# A nanobody against a Trypanosoma acetyltransferase-like protein

An isoleucine ends the modelled chain of the target, an acetyltransferase-like protein from Trypanosoma, and offers a binder both a branched hydrophobic side chain and backbone atoms for hydrogen bonding. A 113-residue nanobody was varied against the patch of loops and strands around it. All structures and binding effects described here were computed, and would need to be confirmed by experiment.

Target sequence: MPFIVRVCKGEDSDVLRDARSLRTLIFVGEQGVPTELEFDSKDGEATHFVVYEIQSESNQTTTTTPPLAVASARVRVVRDCGVYAYPSPVAKVERVCVRKEYRRRGCGNILMQAVEKYIEKTLKLPSVVLHAQVPIKLFYIQRGYTETSEEYLEANIPHICMSKI

Starting nanobody, numbered sequentially rather than by an antibody scheme: QVQLQESGGGLVQAGGSLRLSCAASGNTSKVKIMGWYRQAPGKEREFVAAINVNGKTKYADSVKGRFTISRDNAKNTVYLQMNSLKPEDTAVYYCASQDFNYWGQGTQVTVSS

A model of the two together, with the target as the first chain:
Amino acid sequence: MPFIVRVCKGEDSDVLRDARSLRTLIFVGEQGVPTELEFDSKDGEATHFVVYEIQSESNQTTTTTPPLAVASARVRVVRDCGVYAYPSPVAKVERVCVRKEYRRRGCGNILMQAVEKYIEKTLKLPSVVLHAQVPIKLFYIQRGYTETSEEYLEANIPHICMSKI
Amino acid sequence: QVQLQESGGGLVQAGGSLRLSCAASGNTSKVKIMGWYRQAPGKEREFVAAINVNGKTKYADSVKGRFTISRDNAKNTVYLQMNSLKPEDTAVYYCASQDFNYWGQGTQVTVSS
């Protein structure tokens, strides 16, 4: 398996830098999300997950090729959905993105497996919420998420709220 | 727009059992995850159990093995079977939809030693 996952809490680190670079490439560059909407004040309170592709290390004692960041997500603990309060704190998964060249290579599942394990084992929270772009909702359904809202438009892309216990 | 009504609370001796019910009415098509929460005097509200439309369940560690959550999809009703009750289970029990901030009025459960 050529992929590893690194995690950081909202500290200034190379993992957070890589997550923000991926979000710039994909959300700002590919999808046209305005920078001021993509970069809010919430990265400092979040936990960030980045999937890296590593080079083969068979016979080499060192490598000069750094791992490539290929997917990222962030996790926050939230008490409301912006309209009303949740009964108890939930984990919200946000900013899920995968490099275009890696979208059929299982990186999204590797990312979400690490995210969900952290929420269950480290945060010990009973549920996970996210706002999915509708074209990719089947990915989340296959991971056990259920739809919890009607579709709505955000930046002219249909979205739907989903959650998992 | 969604109304939740709890029933089944009461006074019971330690070691006893109670069954709580929560009926959902109104525009319930979006109520996919329902749960039970409890609040003892002077404490914060805490998660007890949840169930989704597919029957998957989750429990707080303090109630695993003693409490069972179940769902009647035809009636939009969720049940909490509480066995081997302890005095520390004494609380107001609330039914809630996790995704829509709908709460019932609460039902008192008192477990005497």

In the starting model, binder Ile33, Asn52 and Lys56 surrounded that isoleucine, target Ile165. Binder Tyr37, Ala96 and Trp103 lay against target Pro87, and binder Phe47 and Lys58 against target Pro126. CDR3 reached target Tyr84, Ser127 and Thr148. This design was the first lead.

## CDR1 at the end of the target chain

Carrying I33V, the binder was predicted to be impaired in binding relative to the current lead. Binder Ile33 had rested against target Ser163 and Ile165, whereas the mutant could not be placed reliably on the target. Valine keeps the branching but is a carbon shorter, so it may have underfilled that space.

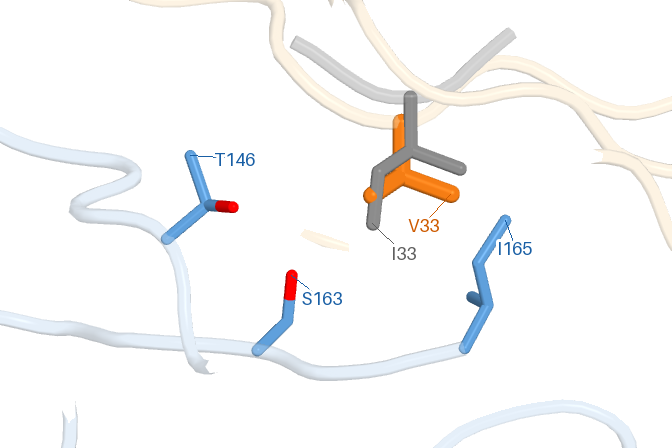
The I33V substitution near target Thr146, Ser163 and Ile165, with the old side chain gray, the new one orange and target residues blue. Each close-up shows one of several predicted models, with close polar atoms joined by dashes; some don't hold up in repeat predictions, and the text doesn't count them.

## CDR3 and CDR2 across the loops and strands

The Q98D+N101T mutant was built from the current lead and was modelled as the weaker binder. In CDR3, Gln98 had hydrogen-bonded to target Ser127, and Asn101 had lain against target Tyr84 and Ala85. No dependable complex emerged for the mutant. The shorter, charged aspartate might have failed to reach the serine, but neither substitution was isolated.

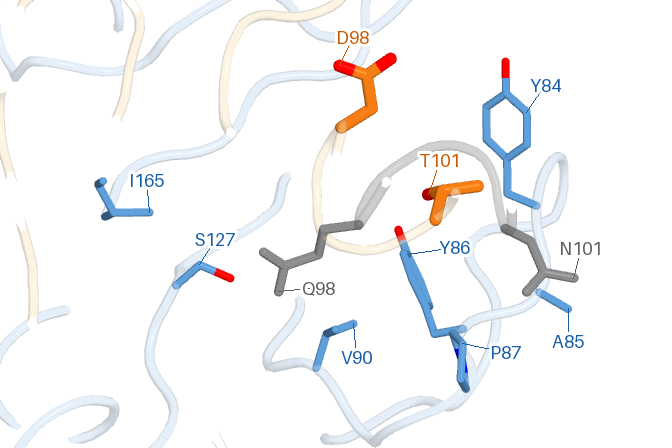
Q98D+N101T, with target Tyr84, Ala85, Pro87 and Ser127 among the residues drawn.

Once N52L+D99L was in the sequence, predicted affinity was lower. Binder Asn52 in CDR2 had contacted target Ile165, while Asp99 in CDR3 had touched target Thr148 and hydrogen-bonded through its backbone to target Tyr84. Both polar side chains became hydrophobic, and the binding geometry was too uncertain to show which change mattered.

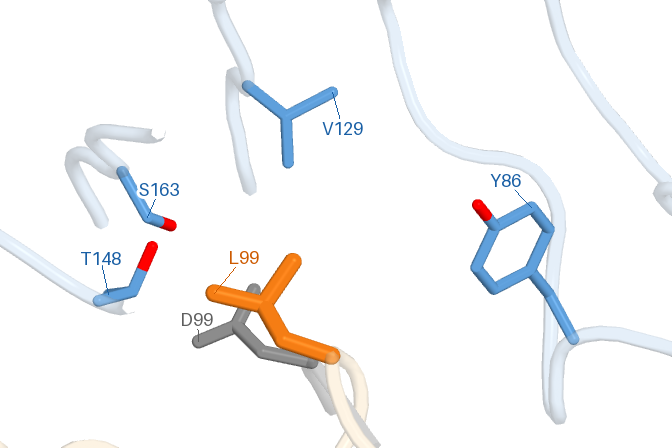
D99L beside target Tyr86, Val129, Thr148 and Ser163.

The computed affinity of the Q98L+F100D mutant, set against the current lead, came out behind. Leucine removed the binder amide that had bonded to target Ser127, and aspartate put a negative charge where binder Phe100 had only grazed target Tyr84. The model gave no trustworthy placement from which to read new contacts.

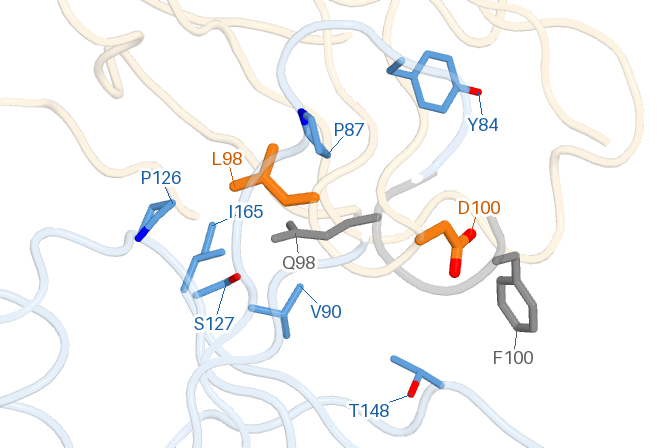
Q98L+F100D, with target residues including Tyr84, Pro87, Ser127 and Thr148.

On its own, Q98L lowered predicted affinity. The mutant again lacked a well-defined position on the target, so this substitution was enough to do harm without F100D. Leucine is close to glutamine in size, but its side chain cannot hydrogen-bond. Together with the aspartate mutant, this suggested that target Ser127 suits a long, neutral, polar partner.

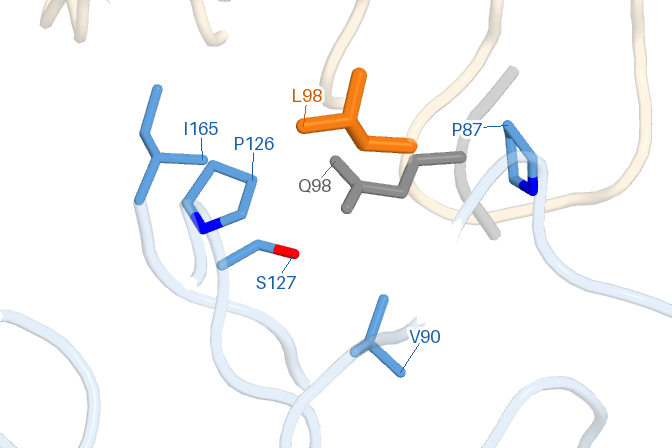
Q98L among target Pro87, Val90, Pro126, Ser127 and Ile165.

Introduced into this binder, F100R was a predicted improvement for binding. Binder Phe100 had brushed target Tyr84, and arginine made similarly faint contact with Tyr84 and Thr148. Elsewhere, binder Lys58 lost its hydrogen bond to the backbone of target Pro126. These contacts did not explain the gain, although a flexible, charged side chain may suit the rim of an interface better than an aromatic ring. The mutant became the current lead.

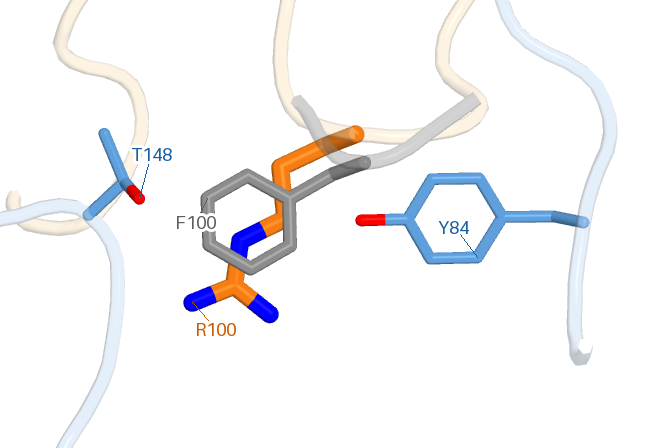
F100R next to target Tyr84 and Thr148.

With N52D, the binder was computed to be improved in binding over the current lead. Asp52 sat against target Ile165 just as the asparagine had, adding a negative charge with almost no change in shape. Longer-range attraction to target Lys164 was conceivable, but no salt bridge appeared and the cause stayed open. N52D was carried forward with F100R.

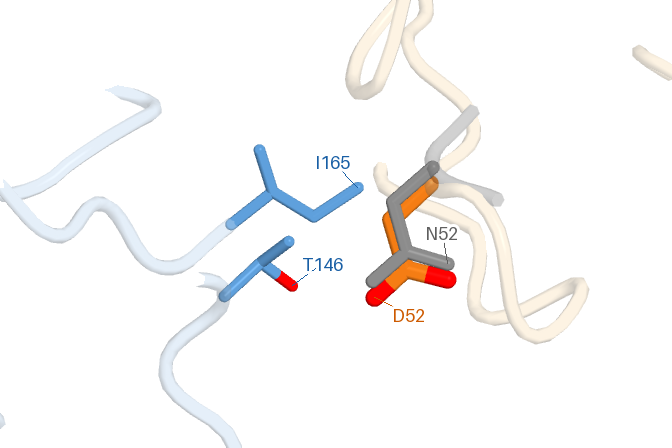
N52D alongside target Thr146 and Ile165.

## The edge at target Thr148 and Glu150

Built from the current lead, the K30L+D99F mutant was the weaker binder in the prediction. Binder Lys30 in CDR1 had touched target Glu150 at the start but held no lasting contact in this lead, and leucine made none either. Binder Asp99 had fitted against target Thr148, which phenylalanine only skimmed. A bulky ring may suit this polar loop poorly, though the loss of the lysine's charge could also have contributed.

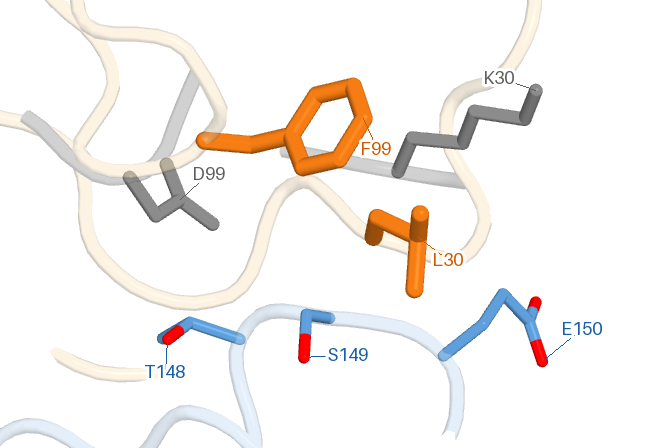
K30L+D99F by target Thr148, Ser149 and Glu150.

## Around target Ile165 and the Tyr84 loop

With I33M in the sequence, affinity was expected to be lower. Binder Met33 kept the contact with target Ser163 but lost the one with Ile165, and closer packing of binder Arg100 against target Tyr84 did not compensate. Since the shorter valine and the longer, unbranched methionine both fell behind, the position seemed to depend on isoleucine's shape as well as its hydrophobicity.

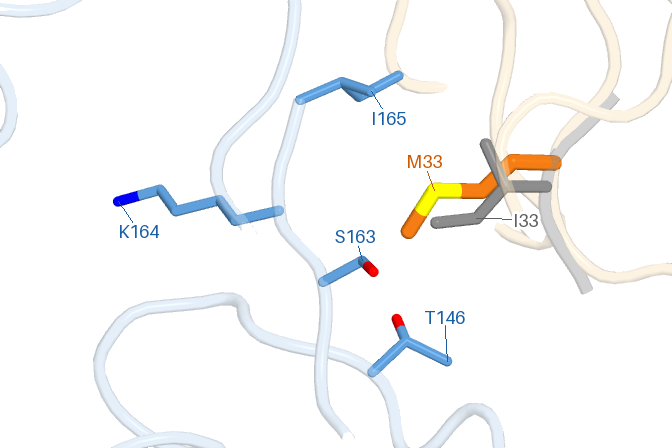
I33M facing target Thr146, Ser163, Lys164 and Ile165.

Set against the current lead, the modelled affinity of the K56I mutant came out behind. Binder Lys56 in CDR2 had lain along target Ile165 and hydrogen-bonded to its backbone, despite the nearby positive charge of target Lys164. Isoleucine removed that possible repulsion but gave up the hydrogen bond and most of the packing. Reach and a donor group apparently mattered more than relief from the like charge.

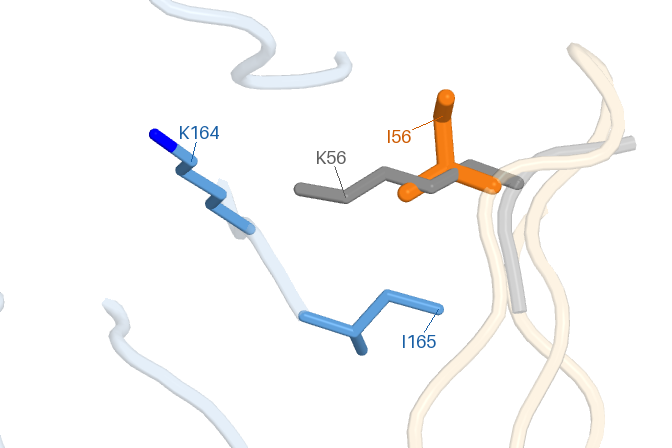
K56I beside target Lys164 and Ile165.

Together, I51V+N101M lowered the computed affinity. Binder position 51 in CDR2 made only marginal contact with target Ile165, before and after. In this lead, binder Asn101 had nestled against target Tyr84 and Ala85 and hydrogen-bonded to the Ala85 backbone, whereas methionine retained only the Tyr84 contact. The visible change was therefore in CDR3, but an effect of Val51 within the nanobody could not be excluded.

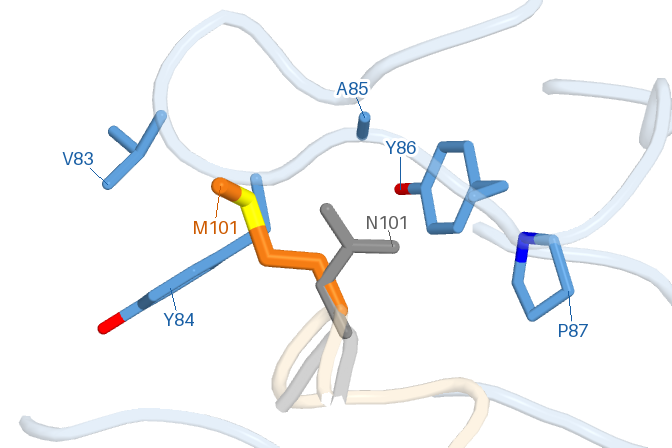
N101M along the target stretch from Val83 to Pro87.

Introduced alone, N101F was a predicted setback for binding. The binder's new ring reached target Cys81, Tyr84 and Tyr86, but the packing and hydrogen bond with Ala85 were gone. As with methionine, a large hydrophobic side chain may have disturbed how CDR3 settled against this loop, even while finding new neighbours.

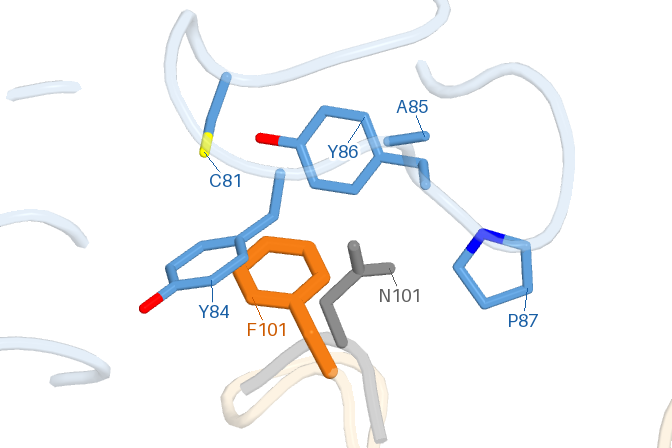
N101F among target Cys81, Tyr84, Ala85, Tyr86 and Pro87.

Carrying D52L, the binder was predicted to be severely impaired relative to the current lead. Binder Asp52 had rested on target Ile165, and the mutant yielded no credible bound arrangement. Leucine might seem a natural partner for isoleucine, yet both mutants containing Leu52 fell behind. The position probably needed a compact polar group despite its hydrophobic neighbour.

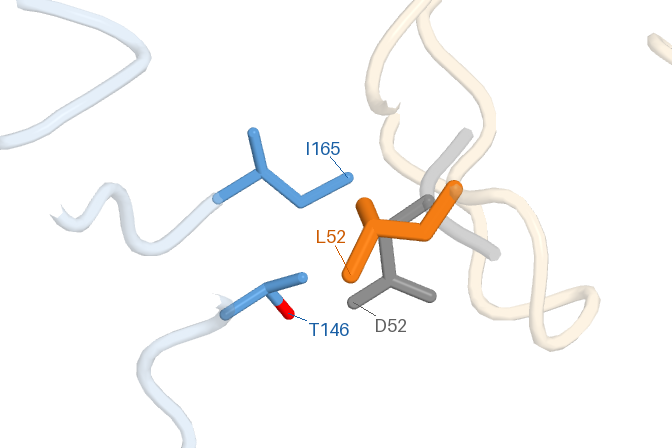
D52L near target Thr146 and Ile165.

The K56R+N101G mutant, built from the current lead, was modelled as by far the stronger binder. Binder Arg56 kept lysine's packing on target Ile165 and the hydrogen bond to its backbone, still close to target Lys164. Binder Gly101 gave up target Ala85 and scarcely met Tyr84. Elsewhere, binder Lys32 gained a hydrogen bond to the backbone of target Glu147, the backbone of binder Gln98 gained one to target Tyr84, and binder Ile33 lost contact with target Ser163.

Glycine's small size and flexibility may have let CDR3 settle differently, or arginine may have shifted how the nanobody sat, and neither could be credited alone. The Ala85 hydrogen bond was evidently dispensable in this combination. Both substitutions entered the current lead.

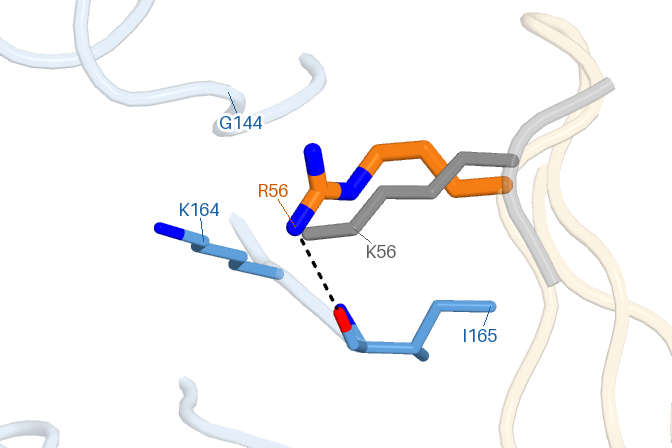
K56R with target Gly144, Lys164 and Ile165.

Once S97T was in the sequence, predicted affinity was essentially unchanged. At this CDR3 position, serine and threonine alike made only glancing contact with target Pro87. Binder Arg56 lost its hydrogen bond to the backbone of target Ile165 without a clear penalty, so that bond alone may not account for the preferences at position 56. The substitution was not kept.

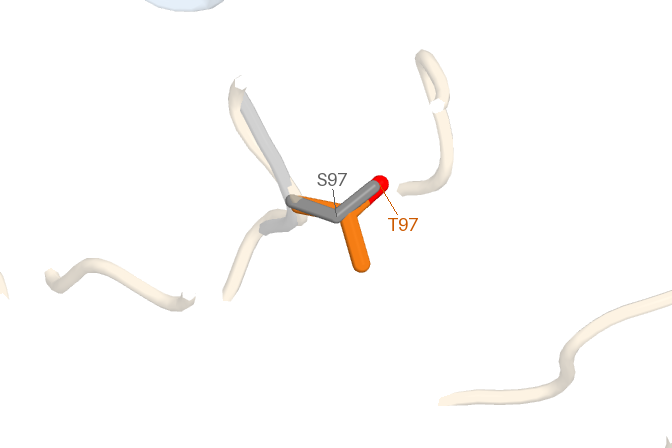
S97T, with no target residue close enough to be drawn.

## The interface as a whole

The best design carried N52D+K56R+F100R+N101G. It was predicted to bind far better than the starting nanobody, and its interface was modelled with confidence.

Final sequence: QVQLQESGGGLVQAGGSLRLSCAASGNTSKVKIMGWYRQAPGKEREFVAAIDVNGRTKYADSVKGRFTISRDNAKNTVYLQMNSLKPEDTAVYYCASQDRGYWGQGTQVTVSS

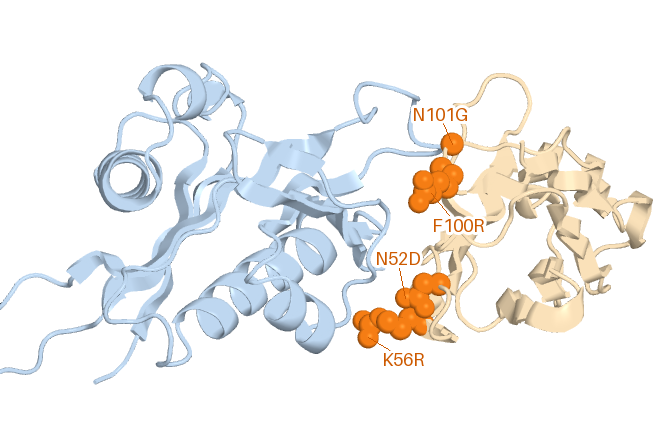
The whole final complex, with the target pale blue, the binder pale orange and the side chains that differ from the start as orange spheres.

Around target Ile165, the predictions favored isoleucine at binder position 33, a compact aspartate at 52, and a long, basic hydrogen-bond donor at 56. In CDR3 they favored Gln98, which ended up bonded to target Ser127 and Ser163, along with Arg100 and, in company with Arg56, Gly101. The backbone of binder residues 98 to 100 hydrogen-bonded to target Tyr84, while Asp99 and Arg100 also engaged target Thr148.

Binder Lys30 and Lys32 met the target's acidic edge, through a salt bridge to Glu150 and a hydrogen bond to the Glu147 backbone, respectively. Binder Tyr37, Ala96 and Trp103 still covered target Pro87, and binder Phe47 and Lys58 covered target Pro126, although these positions were never varied.

The predictions disfavored reshaping Ile33 and placing sizeable hydrophobic side chains at binder positions 52, 56, 98 or 101. The same may hold for 99, which was changed only in double mutants. Overall, they favored a binder that kept its existing hydrophobic contacts and surrounded them with polar groups able to reach the target's backbone and hydroxyls.